The starting design is a nanobody of 120 residues, modelled against a ParB/sulfiredoxin domain-containing protein from Chryseobacterium. It rests on a patch of helix, strand and loop, using all three CDRs and part of its framework. All structures and binding effects described here are computed rather than measured, and they may be mistaken.

Target sequence: MKKTSSIFKKNPEKHDYPAAKDYLELIYDEQKTAGIIKKLTEATTIYKKCKDVFRASELPLLPRENKYVQEDLQKIKKEIKISPILLVRGNNKLIIADGYHRMCASYHLNEDLELPCRLV

Starting nanobody: QVQLQESGGGLVQAGGSLRLSCAASGSIDYILLMGWYRQAPGKQRELVAAIINGGSTVYANSVKGRFTISRDNAANTVYLQMNSLKPEDTAVYYCNVATPESSRSKRGYWGQGTQVTVSS

Residues are numbered sequentially along each chain, without an antibody scheme. In CDR1, Tyr30, Leu32 and Leu33 cover a largely hydrophobic surface formed by the target's Tyr23, Leu26, Ile27, Leu59, Pro60 and Tyr100. CDR2 meets target residues 93 to 95, while CDR3 reaches target Ala19, Asp22, Tyr100 and His101. The framework's Tyr37 and Trp110 close around target Leu26. This design is the current lead to begin with.

The first mutant combines Y30G and L32F in CDR1. Tyr30 lies against target Leu59, Pro60 and Tyr100, and Leu32 against target Tyr23, Leu59 and Tyr100. The pair is predicted to destabilize the complex severely, and no reliable pose emerges. Glycine gives up an aromatic surface and phenylalanine may crowd its site, but their effects cannot be separated.

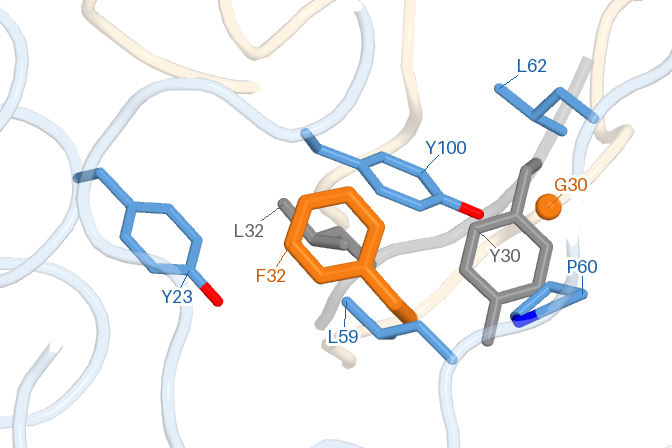
Y30G and L32F near target Tyr23, Leu59, Pro60 and Tyr100, with old side chains gray, new ones orange and target residues blue. Only one of the repeated predictions is pictured each time, with dashes for its possible hydrogen bonds; only those that persist from model to model count as bonds in the text.

P100I and R104S alter CDR3, where Pro100 touches target Tyr100 and His101, and Arg104 touches target Ala19. Computed target engagement falls far below that of the current lead. Ile100 adds contacts with target Pro60 and Leu62, but Ser104 finds no steady partner, and CDR1 loses contacts with target Asn66, Tyr100 and Tyr23. The local gain seems to come at a neighboring loop's expense.

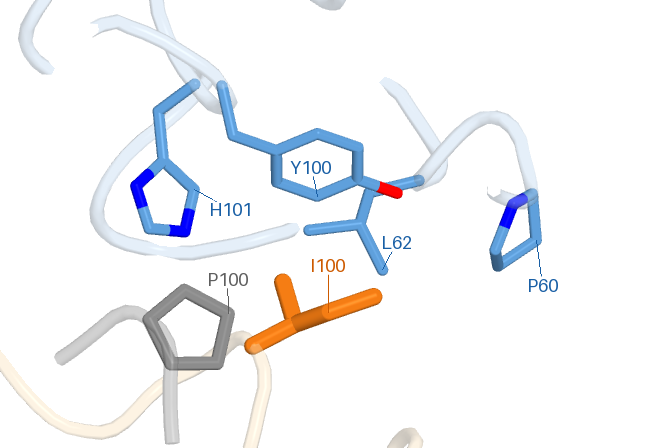
P100I beside target Pro60, Leu62, Tyr100 and His101.

K106P replaces a CDR3 lysine that has no lasting contact with the target. Built into the current lead, it is predicted to loosen binding. The proline makes no steady contact either. Binder Arg107 gains a hydrogen bond to the backbone of target Ala19, while CDR2 loses its hold on target Leu94 and Ile95. Proline's restricted backbone may reshape CDR3 and alter how the nanobody sits.

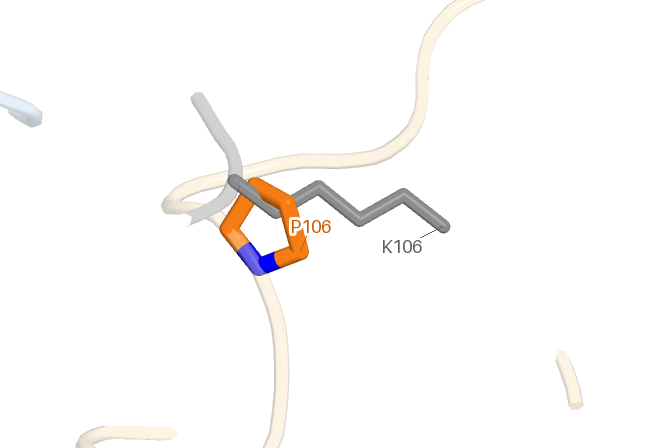
K106P, with no target residue near enough to be drawn.

R107Y changes the CDR3 arginine that leans on target Asp22. In the model, this form performs worse than the current lead. The tyrosine still touches Asp22 and also reaches target Leu26, while binder Tyr30 parts from target Tyr100. The extra packing may not repay the loss of a positive charge beside an acidic residue.

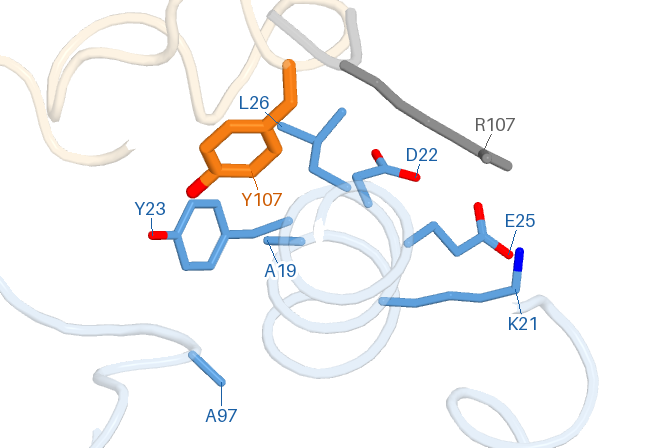
R107Y near target Asp22, Tyr23, Glu25 and Leu26.

L33M and R107Q come together. Leu33 in CDR1 nestles against target Tyr23, Leu26 and Ile27, and Arg107 against target Asp22. The computed complex is strongly destabilized, with no dependable pose. Methionine is longer and more flexible than leucine, and glutamine lacks arginine's charge, so either could contribute.

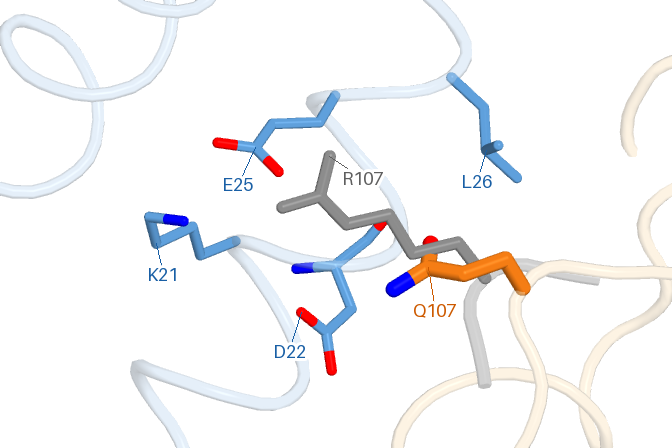
R107Q near target Lys21, Asp22, Glu25 and Leu26.

L32N and R104D replace the leucine that contacts target Tyr23, Leu59 and Tyr100 and the arginine that contacts target Ala19. Predicted engagement is greatly reduced, and the model cannot place the nanobody with confidence. Burying a polar amide among hydrophobic side chains is probably costly, although the charge reversal in CDR3 may also matter.

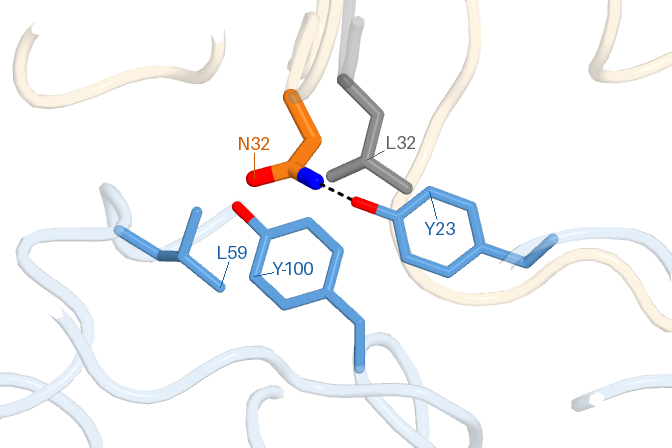
L32N beside target Tyr23, Leu59 and Tyr100.

P100F changes only the proline that rests on target Tyr100 and His101. Introduced into the current lead, it is expected to weaken binding sharply. The phenylalanine touches target Leu59 and Tyr100 but no longer His101, and the binder's Tyr30, Leu32 and Leu33 each lose a contact. The large ring appears to compete for surface that CDR1 already occupies.

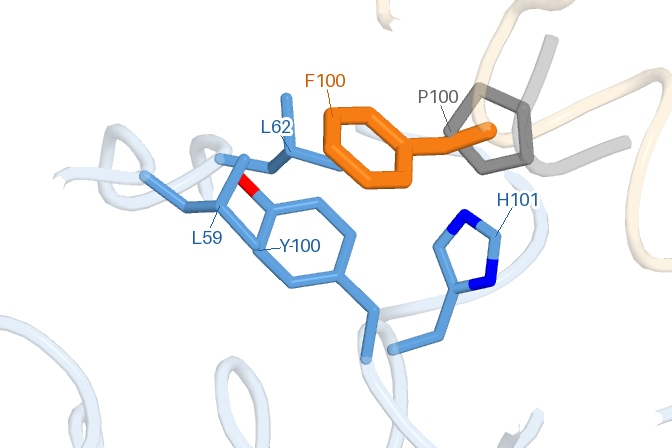
P100F among target Leu59, Leu62, Tyr100 and His101.

G55D puts an acid in CDR2, where glycine only grazes target Lys93. This form is predicted to perform better than the current lead. Asp55 makes a salt bridge with Lys93, a likely source of the gain. CDR3 also picks up packing on target Leu62 and Tyr68 and a salt bridge from Arg104 to target Asp72, although binder Tyr30 leaves target Tyr100. The mutant becomes the current lead.

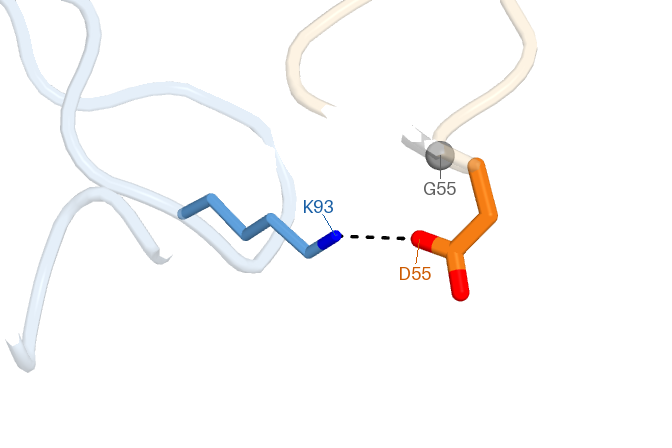
G55D beside target Lys93.

G54R in CDR2 and S105G in CDR3 replace two residues without steady target contacts. Together they are predicted to stabilize the complex. Arg54 brushes target Glu58, Leu59 and Pro60, and Gly105 brushes target Asp22. The recent CDR3 contacts disappear, but binder Asp29 now hydrogen-bonds to target His101, and Tyr30 packs against target Leu62 and Tyr100. A positive charge near Glu58 or a more pliable CDR3 could help, though neither is tested alone. Both swaps join G55D in the current lead.

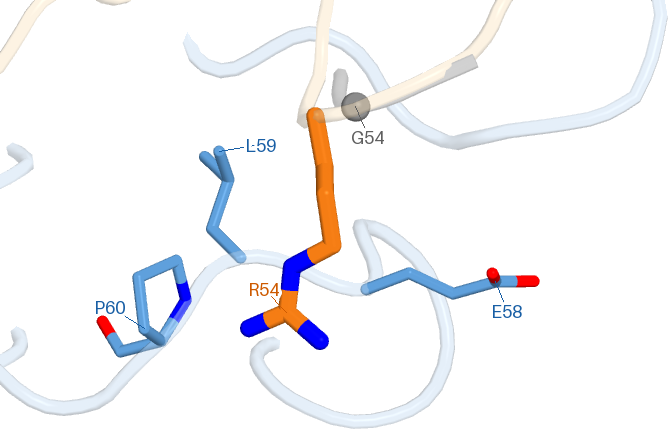
G54R beside target Glu58, Leu59 and Pro60.

L33D and S102Y replace the leucine on target Tyr23, Leu26 and Ile27 and a CDR3 serine that skims target Ala19 and Asp98. Modelled engagement drops steeply, leaving no credible pose. A carboxylate on that hydrophobic patch is a plausible cause, but the bulky tyrosine may also interfere.

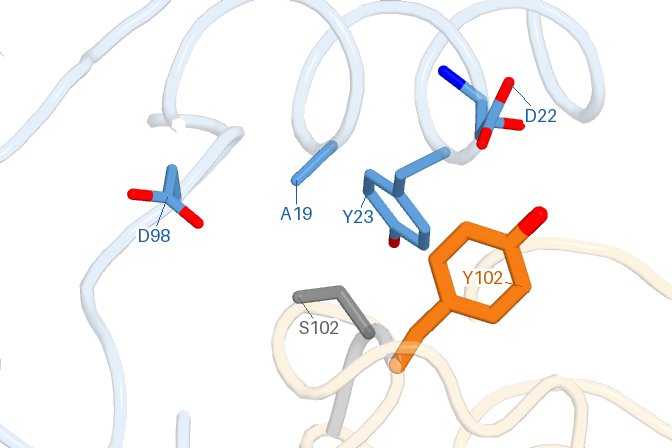
S102Y near target Ala19, Asp22, Tyr23 and Asp98.

L33I exchanges the same leucine, still against target Tyr23, Leu26 and Ile27, for its isomer. In the current lead, this swap is predicted to loosen binding greatly. Isoleucine touches the same residues, yet the pose shifts and CDR1 loses contacts with target His101, Leu62 and Tyr100. Branching next to the backbone probably changes the fit, suggesting that hydrophobicity alone is insufficient here.

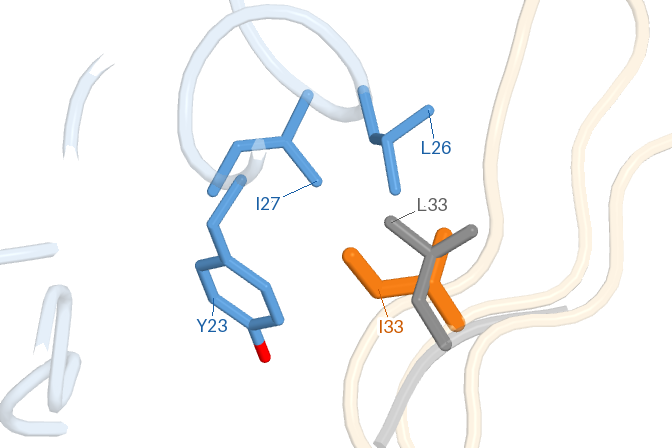
L33I against target Tyr23, Leu26 and Ile27.

N53D alters a CDR2 asparagine that hydrogen-bonds to the backbone of target Ser57 and Leu94, touches target Leu59, and bonds through its own backbone to target Lys93. This form performs far worse than the current lead in the prediction, and yields no trustworthy pose. Aspartate has nearly the same shape, but its side chain cannot donate hydrogen bonds and would probably bring a poorly tolerated charge against backbone carbonyls.

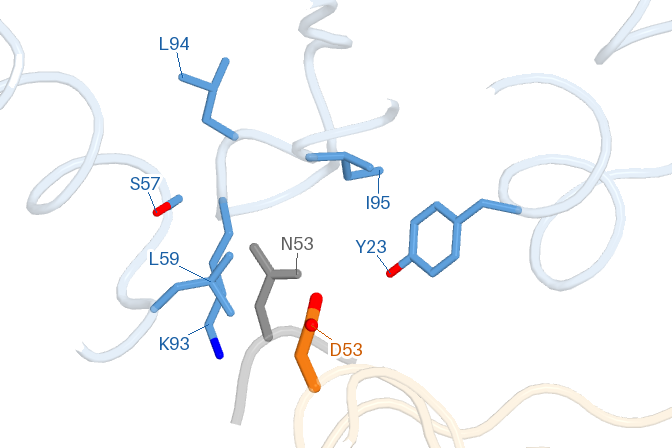
N53D among target Ser57, Leu59, Lys93 and Leu94.

P100R returns to the binder proline against target Tyr100 and His101. The swap is computed to destabilize the complex severely, and the pose becomes uncertain. As with phenylalanine, the side chain may simply be too large for the space.

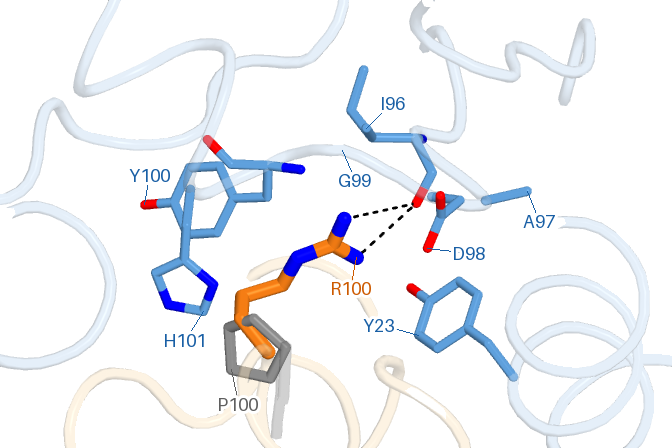
P100R near target Tyr23, Asp98, Tyr100 and His101.

P100D puts a short acid in place of that proline, at the same contact with target Tyr100 and His101. Predicted engagement is comparable to the current lead's. Asp100 keeps both contacts, touches target Leu62 and hydrogen-bonds to target Asn66 and His101. Binder Arg104 regains its salt bridge to target Asp72, but CDR1 lets go of target His101, Leu62 and Tyr100. A compact residue seems to fit, with gains and losses roughly cancelling. The current lead keeps its proline.

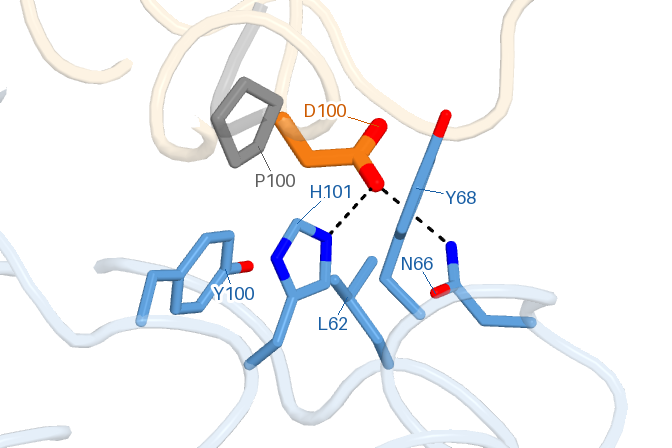
P100D among target Leu62, Asn66, Tyr100 and His101.

L33V shortens the side chain that spans target Tyr23, Leu26 and Ile27. Placed in the current lead, it is expected to weaken binding substantially. Valine no longer reaches Leu26, the pose moves, and binder Asp29 loses its hydrogen bonds to target Asn66 and His101. Valine branches early, as isoleucine does, which again suggests that leucine's shape sets the nanobody's position.

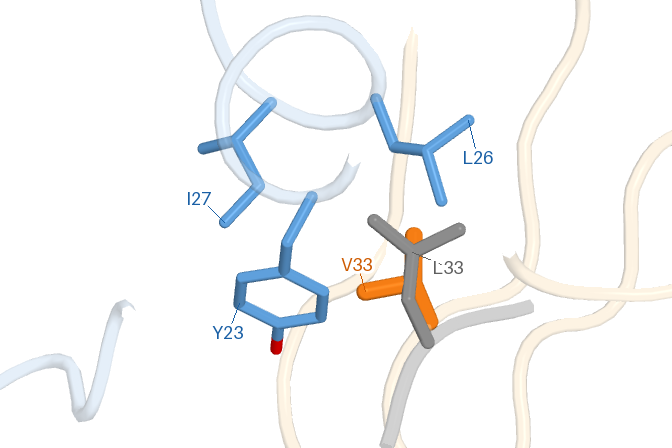
L33V against target Tyr23, Leu26 and Ile27.

R54K and R107K replace the arginines that brush target Glu58, Leu59 and Pro60 and lean on target Asp22, respectively. The double mutant is predicted to perform worse than the current lead. Neither lysine holds a steady contact, and CDR1 again loses target His101, Leu62 and Tyr100. Both charges are retained, so arginine's reach or flat guanidinium group may matter at one or both sites.

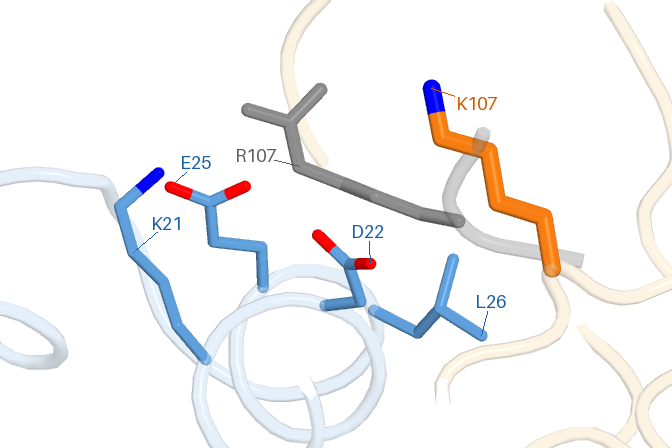
R107K near target Lys21, Asp22, Glu25 and Leu26.

R107Y is now made in the current lead, where the arginine still rests on target Asp22. It is predicted to destabilize the complex in this background too. Tyrosine keeps the Asp22 contact and binder Pro100 gains target Leu62, but CDR1 gives up target His101, Leu62 and Tyr100. The repeated result supports a preference for arginine beside this acidic stretch of helix.

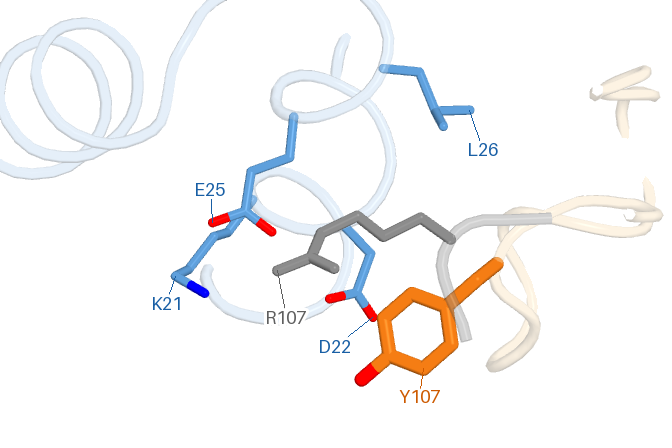
R107Y near target Lys21, Asp22, Glu25 and Leu26.

The best design overall carries G54R, G55D and S105G. It has a confidently modelled interface and is predicted to bind far better than the starting nanobody.

Final nanobody: QVQLQESGGGLVQAGGSLRLSCAASGSIDYILLMGWYRQAPGKQRELVAAIINRDSTVYANSVKGRFTISRDNAANTVYLQMNSLKPEDTAVYYCNVATPESSRGKRGYWGQGTQVTVSS

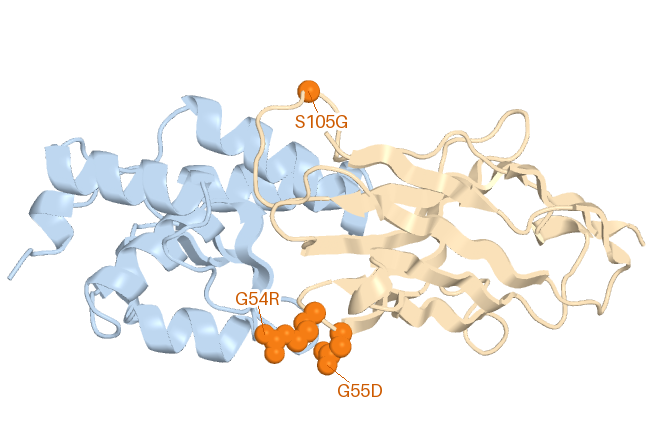
The final complex, with the target pale blue, the binder pale orange and the side chains changed by G54R, G55D and S105G as orange spheres.

The predictions favor a binder that closely fits this target's hydrophobic surface. Binder position 33 calls for leucine against target Tyr23, Leu26 and Ile27, and even isoleucine and valine are disfavored. Tyr30 and Leu32 extend that packing over target Leu59 and Tyr100 and seem worth keeping, although they were changed only in double mutants. Binder position 53 favors asparagine, with its neutral amide bonded to the target backbone, and position 100 suits a compact residue such as proline or aspartate.

Around this core, the models favor complementary charges: aspartate at binder position 55 for target Lys93, arginine at 107 beside target Asp22 and, less certainly, arginine at 54 near target Glu58 together with glycine at 105. They disfavor bulky side chains at binder position 100, an acid at 53, proline at 106 and probably polar groups in the CDR1 leucine sites. Additional contacts at one position are no assurance of a better predicted complex, especially when they displace the packing next door.